Scientist: A loop proline, hydrogen-bonded through its backbone to a nanobody, marks this site on a PilZ domain-containing protein from Leptospira.

The target is: MRERRQSERIYSEELCKFKVIIRSSTSVFNGFIMNISDIGVAVVSTIQSEDNIIVGEVISGQIQFPDSWDKLKFDGVIARKDYVSNDDCDSLILGIKFSNRITLPPNILKLALFVGGR

The starting nanobody is: QVQLVESGGGLAKPGGSLRLSCVATGTTGTIVGMGWYRQAPGKDRELVAEILSGGSTNYADSVKGRFTISRDDAKNAVYLQMSDLKSEDTAVYYCNIVIIKIRGGIPLVSQYWGQGTRVTVSS

Backbone model:
């Protein structure tokens, strides 16, 4: 009954080493993975002066691995846009829903072995 | 504080070579990417090459096969070997470093830029 288990998000500090490039009709967004599942990804970046990406926008993107030149390409929709700030930094977070379920590569899947619910 | 020291720019003839260097000091957090951008007069700044923490690289199509990026993690240094230089490579080249810090489980991203080093390619 619970379909969400196949879509559970992976959280790991190592994910920040994976670069994400997102292209919209008006801009290119560069960031790093905050968390990921086979149906979506959360991406964090610096706040840019040309922040014109909007929720509902159709995008294409790619995830570049830190230790290989393989890339994971995807299409998706901007589902969420949040700003996060603290004393030192301001960051933009984009939530992306993939147009199709993707196959997560082994170097990402292995990070799920550190689920806090042991 | 983070400081980036660039060197190696200058004048070259077409077909020549230059090597750019950038050393980062005062860094805190994880350097997730290092790279070079360039800006020609009247044009937008563009990525030339970057190298990620695990060694994977990205190059602009216009420099593939001619430029090679490398890093020295012990020195927090990034290098750009430029070969077979062309007049269209004339620009100010900027070192770029991307750092991520984890605060309360949240990754926060910072970028740092060098002051730029000029590369001029002319016959």
């Amino acid at each position: 009954m619970r379909e969400r288990r196949q879509s559970e998000r992976i959280y790991s500090e190592e994910l920040c080493k994976f670069k994400v490039i997102i292209r919209s009709s008006t801009s290119v967004f560069n960031g790093f993975i905050m968390n990921i599942s086979d149906i979506g990804v959360a991406v964090v970046s610096t706040i840019q002066s040309e922040d014109n990406i909007i929720v509902g926008e159709v995008i294409s993107g790619q995830i570049q691995f830190p230790d290989s030149w393989d890339k994971l390409k995807f299409d998706g929709v901007i589902a969420r846009k949040d700003y996060v700030s603290n004393d030192d930094c301001d960051s933009l977070i984009l939530g992306i829903k993939f147009s199709n379920r993707i196959t997560l590569p082994p170097n990402i899947l292995k990070l799920a072995l550190f689920v806090g619910g042991r | 504080q983070v400081q980036l020291v660039e060197s190696g720019g200058g004048l070259a003839k077409p077909g020549g070579s230059l090597r750019l260097s950038c050393v980062a000091t005062g860094t805190t957090g994880t350097i997730v990417g290092m790279g070079w951008y360039r800006q020609a007069p009247g044009k937008d700044r563009e990525l030339v090459a970057e190298i990620l923490s695990g060694g994977s690289t990205n190059y602009a199509d216009s420099v593939k096969g001619r430029f090679t990026i490398s890093r020295d993690d012990a020195k927090n240094a990034v290098y750009l070997q430029m070969s077979d230089l062309k007049s269209e490579d004339t620009a100010v080249y900027y070192c770029n470093i991307v750092i991520i810090k984890i605060r309360g489980g949240i990754p926060l991203v910072s970028q740092y830029w060098g002051q730029g080093t000029r590369v001029t390619v002319s016959s």

How do they meet?

Colleague: All structures and outcomes here are predicted, not measured. Numbering runs sequentially along each chain, without an antibody scheme. The binder's CDR2 lies against that proline, target Pro66, and forms a salt bridge with target Lys19. CDR1 touches target Cys16, Lys17 and Phe32, while CDR3 reaches across the strands carrying target Met34, Val44 and Ser91.

Scientist: How does p.Pro107Thr with p.Leu108Lys, in CDR3, look for binding?

Colleague: Very poor; predicted binding deteriorates sharply. Originally, binder Pro107 rests on target Met34 and Val44, and binder Leu108 on target Val84, Asn86 and Cys89. The variant has no reliable pose. Polar replacements may suit this partly greasy surface badly, but neither swap can be singled out.

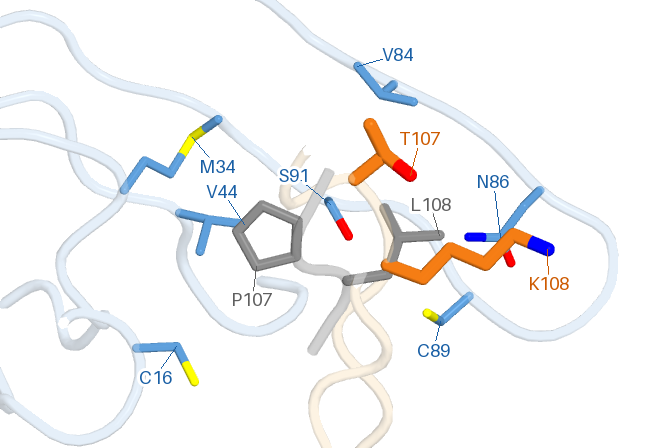
The p.Pro107Thr and p.Leu108Lys swaps near target Met34, Val44 and Val84, with old side chains gray, new ones orange and target residues blue. Throughout, dashed lines are the polar contacts of just the one model drawn; the text goes by what most predictions agree on, which may be fewer bonds.

Scientist: Say whether p.Ser56Gly with p.Ile102Leu raises binding.

Colleague: It doesn't; it lowers predicted binding greatly. In CDR2, Ser56 hydrogen-bonds to target Gln64 and the backbone of target Phe65, Pro66 and Ser68, while CDR3's Ile102 leans on target Glu13. Losing the serine hydroxyl may undo part of that network, though the variant can't be placed well enough to tell.

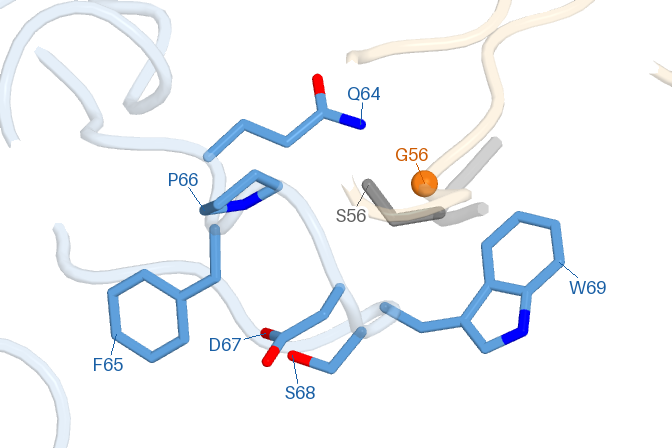
The p.Ser56Gly swap beside target Gln64, Phe65, Pro66 and Ser68.

Scientist: Say we engineer p.Leu52His and p.Gly55Ile into CDR2. Gain, loss, or no real change?

Colleague: A large predicted loss. Binder Leu52 normally nestles against target Lys19, Gln64 and Pro66, and binder Gly55 bonds backbone to backbone with that proline. No convincing arrangement emerges afterward. Histidine may pack less well, or branched isoleucine may strain the loop.

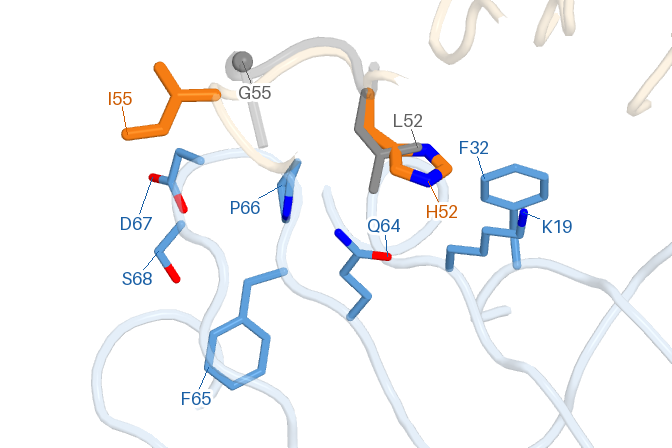
The p.Leu52His and p.Gly55Ile swaps laid onto the earlier design's pose, near target Lys19, Gln64 and Pro66.

Scientist: Is the p.Ser110Leu variant an improvement over the best design so far?

Colleague: No, it's predicted to be on par, so we keep the starting design. CDR3's Ser110 only grazes target Thr46 and Cys89, whereas leucine settles against target Asp88 and Cys89. The extra contact brings no evident benefit.

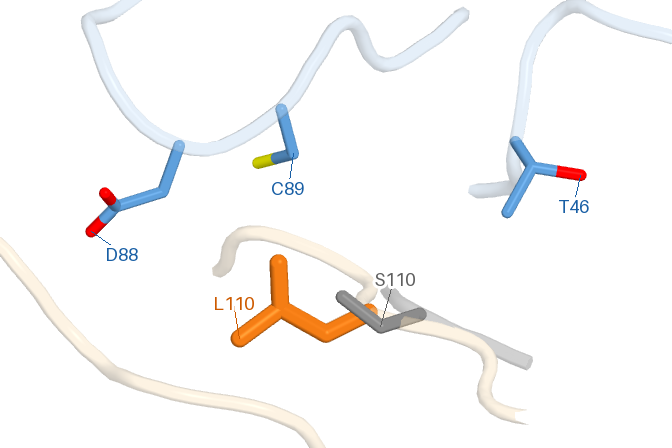
The p.Ser110Leu swap near target Thr46, Asp88 and Cys89.

Scientist: Is the p.Pro107Ile variant a poorer binder than the best design so far?

Colleague: Yes, far poorer in the prediction. Proline's fit against target Met34 and Val44 gives way to an uncertain pose. Isoleucine is hydrophobic too, so greasiness alone seems insufficient. Like threonine, it branches right beside the backbone, which this part of CDR3 may tolerate badly.

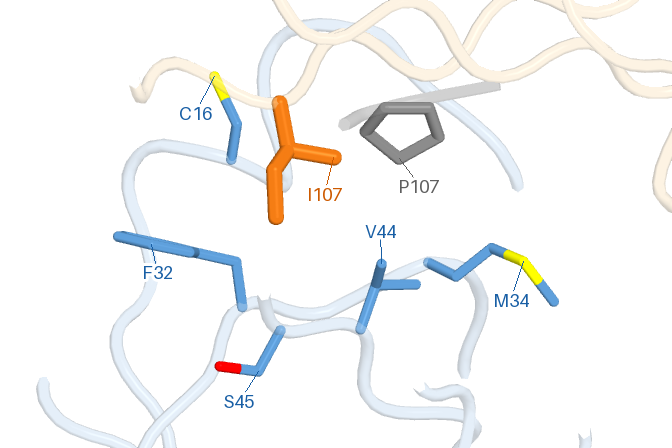
The p.Pro107Ile swap near target Phe32, Met34 and Val44.

Scientist: Would you expect p.Gly54His to help this binder engage the target?

Colleague: No, it is expected to hinder engagement severely. CDR2's Gly54 makes a backbone hydrogen bond with target Pro66, and the histidine variant finds no dependable placement. Perhaps the turn needs glycine's flexibility or lacks room for a ring.

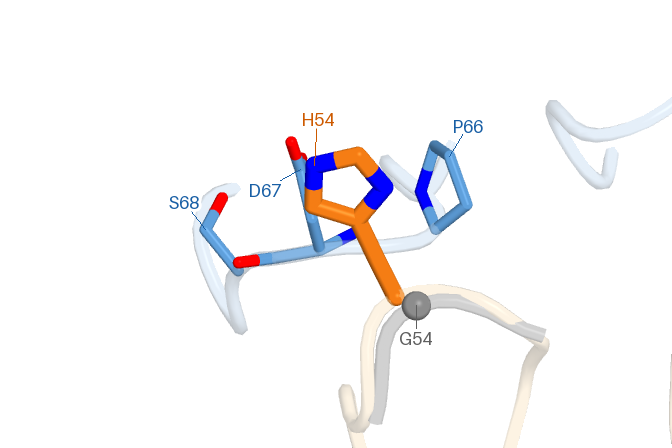
The p.Gly54His swap laid onto the earlier design's pose, beside target Pro66, Asp67 and Ser68.

Scientist: How does p.Ser56Arg look for binding?

Colleague: Promising: predicted binding improves, and this becomes the best design so far. Arginine gives up serine's hydrogen bond to target Gln64 and lies against that residue instead. It keeps the bonds to the backbone of target Phe65, Pro66 and Ser68, and also reaches target Trp69 and the backbone of target Asp70. Its long stem and hydrogen-donating tip plausibly let it engage more of the loop.

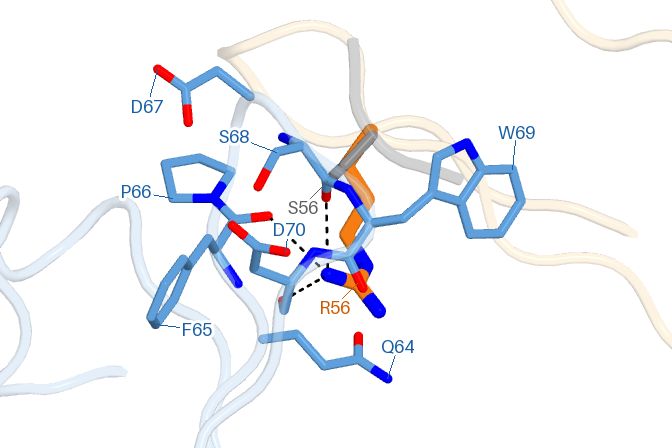
The p.Ser56Arg swap along target Gln64 through Asp70.

Scientist: With binder Arg56 carried forward, say whether p.Ile102Ser plus p.Leu108Ala raises binding.

Colleague: It doesn't; computed binding is flat, and neither swap is kept. Binder Ser102 loses isoleucine's steady contact with target Glu13. Binder Ala108 merely brushes target Asn86, Cys89 and Ser91, where leucine sits against target Val84, Asn86 and Cys89. Both larger CDR3 side chains appear dispensable, at least when trimmed together.

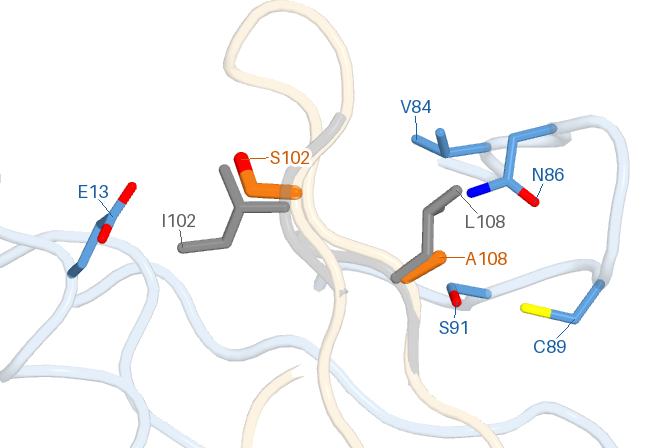
The p.Ile102Ser and p.Leu108Ala swaps near target Glu13, Val84, Asn86 and Cys89.

Scientist: Say we put p.Arg56His and p.Thr57Val into CDR2. Gain, loss, or no real change?

Colleague: A heavy loss, as modelled, with no trustworthy pose. Binder Thr57 only skims target Trp69, while binder Arg56 bonds along the target loop. The shorter histidine probably can't match that reach, although the valine could share the blame.

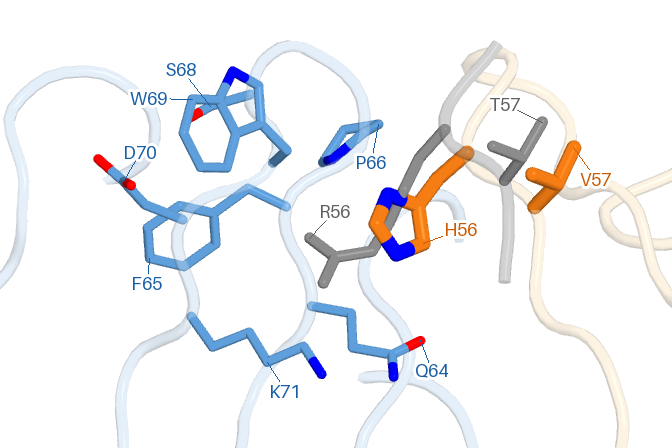
The p.Arg56His and p.Thr57Val swaps near target Pro66, Trp69 and Asp70.

Scientist: Is the p.Asn58Gln variant an improvement over the best design so far?

Colleague: No, it's a predicted step backward. CDR2's Asn58 hydrogen-bonds to target Gln64, but glutamine hardly contacts it. The amide is the same, so the extra methylene probably moves it out of position.

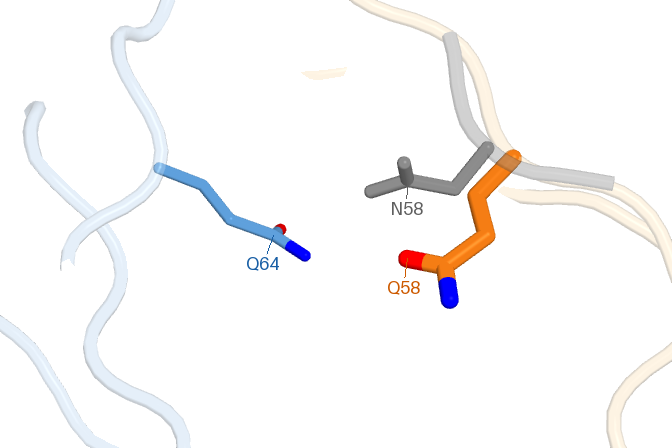
The p.Asn58Gln swap beside target Gln64.

Scientist: Does p.Val109Ala, in CDR3, make a poorer binder?

Colleague: No, it's predicted to make a better one, and it joins binder Arg56 in the best design so far. Alanine retains contact with target Ser45 and Thr46 and the backbone hydrogen bond to target Ser91. Valine's contact with target Val44 disappears, as does binder Ile100's with target Phe32. Those losses don't explain a gain, though a smaller side chain might seat the backbone more comfortably.

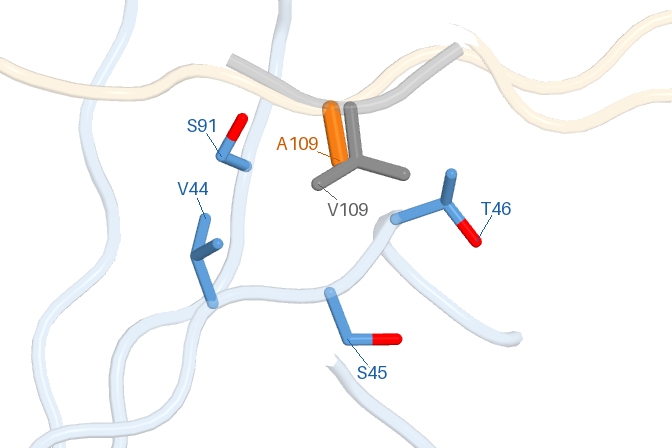
The p.Val109Ala swap near target Val44, Ser45, Thr46 and Ser91.

Scientist: Would you expect p.Gly55Trp to help engagement?

Colleague: No, modelled engagement seems unaffected, so the best design so far stands. Tryptophan keeps glycine's backbone bond to target Pro66 and spreads over target Asp67, Ser68 and Trp69, while binder Thr30 gains contact with target Cys16 and Lys17. However, binder Gly54 loses its bond to target Pro66, and binder Arg56 its bond to target Phe65. The changes may cancel out.

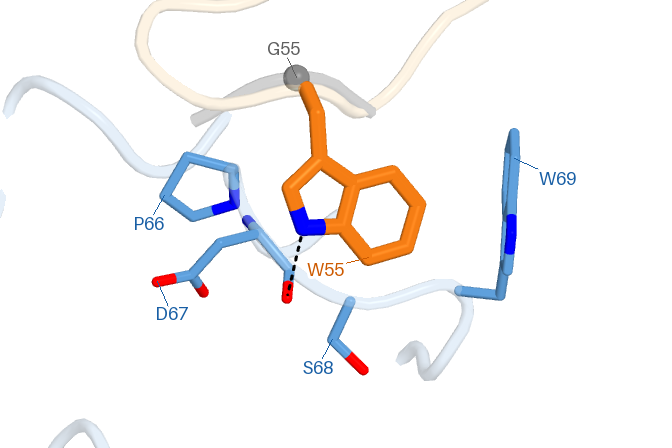
The p.Gly55Trp swap beside target Pro66, Asp67, Ser68 and Trp69.

Scientist: How does p.Ala109Leu look for binding?

Colleague: Poor; predicted binding deteriorates. Leucine preserves alanine's contacts and adds target Phe32 and Val44. Covering hydrophobic residues often helps, but here the bulk may crowd CDR3 against the target's strands.

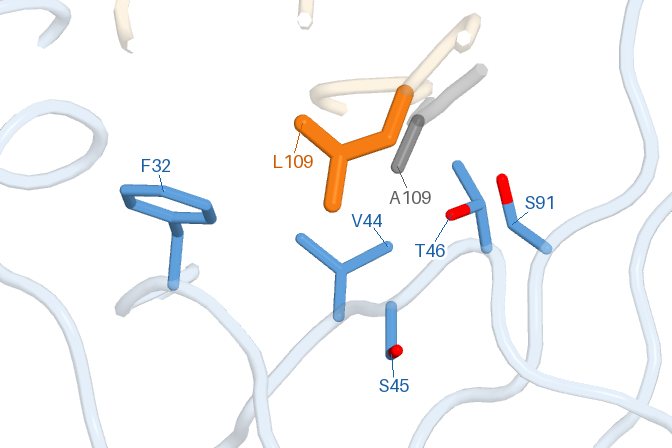
The p.Ala109Leu swap near target Phe32, Val44 and Thr46.

Scientist: Say whether p.Ala109Ile raises binding.

Colleague: It doesn't; it lowers computed binding, so alanine stays. Isoleucine keeps the backbone bond, adds packing against target Phe32, Val44 and Ser91, and restores binder Ile100's contact with target Phe32. Valine, leucine and isoleucine all touch more than alanine yet fare worse, suggesting that this position prefers something small.

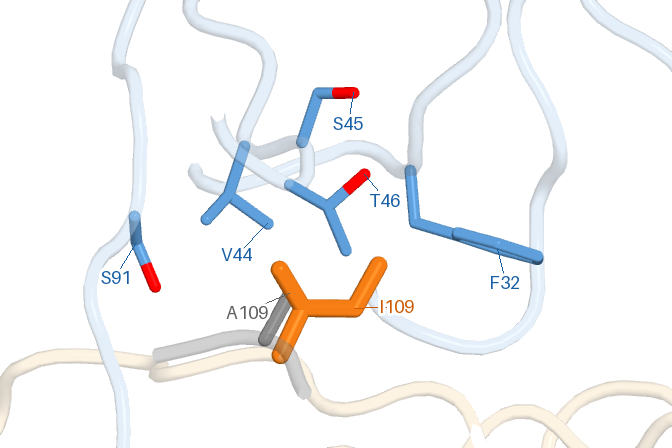
The p.Ala109Ile swap near target Phe32, Val44 and Ser91.

Scientist: Say we engineer in p.Gly55Trp together with p.Pro107Phe. Gain, loss, or no real change?

Colleague: A predicted gain, and both are kept. Binder Phe107 takes over proline's place against target Met34 and Val44. Binder Trp55 again covers target Asp67, Ser68 and Trp69 and bonds to target Pro66, now adding a backbone hydrogen bond to target Asp67. Binder Thr30 picks up target Cys16. The bonds from binder Gly54 to target Pro66 and binder Arg56 to target Phe65 go again, and binder Leu108 leaves target Val84.

Since tryptophan alone is neutral, phenylalanine seems to make the difference, though it may need tryptophan present. Its flat ring could suit the methionine and valine without branching beside the backbone as isoleucine and threonine do.

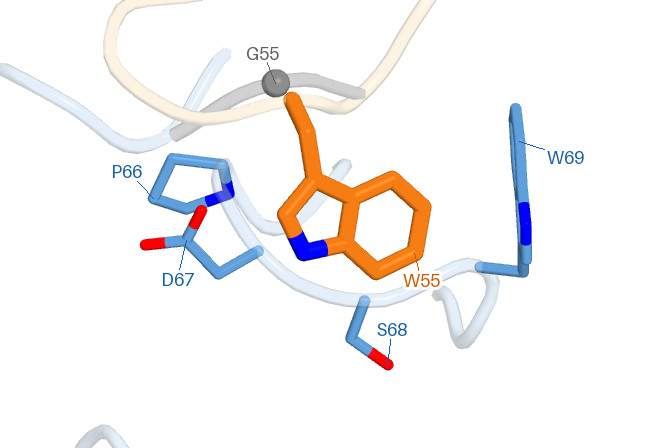
The p.Gly55Trp swap in the paired variant, beside target Pro66, Asp67, Ser68 and Trp69.

Scientist: Which design comes out best overall?

Colleague: The one carrying p.Gly55Trp, p.Ser56Arg, p.Pro107Phe and p.Val109Ala. It is predicted to bind far better than the start, and its interface is modelled with confidence.

Its sequence is: QVQLVESGGGLAKPGGSLRLSCVATGTTGTIVGMGWYRQAPGKDRELVAEILSGWRTNYADSVKGRFTISRDDAKNAVYLQMSDLKSEDTAVYYCNIVIIKIRGGIFLASQYWGQGTRVTVSS

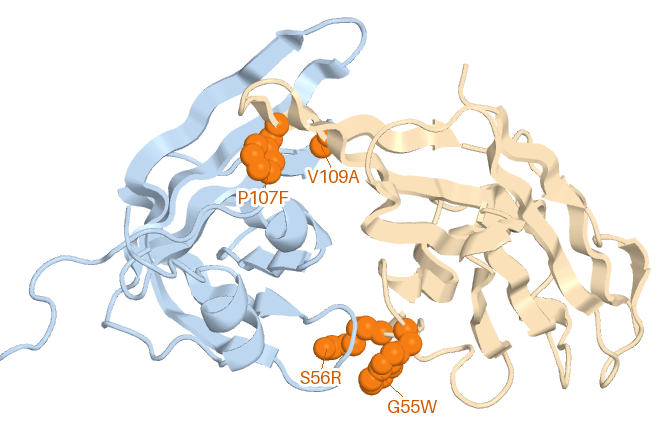
The whole final complex, with the target pale blue, the binder pale orange and side chains that differ from the start as orange spheres.

Scientist: So what does this target want from a binder?

Colleague: The predictions favor a CDR2 that follows the loop around target Pro66, with a long hydrogen-bond donor, arginine, at binder position 56, glycine at 54, and asparagine's short amide at 58 facing target Gln64. Binder Leu52 stays against target Lys19 and Pro66. The salt bridge from binder Glu50 to target Lys19 also persists, though no variant tests it.

In CDR3, they favor small alanine at 109, with its backbone bond to target Ser91, and a ring at 107 against target Met34 and Val44, best as phenylalanine paired with binder Trp55. Binder positions 102, 108 and 110 seem more forgiving in some variants. The predictions argue against isoleucine at 107, histidine at 54, glutamine at 58 and bulky aliphatic side chains at 109, even where the bulk adds contacts.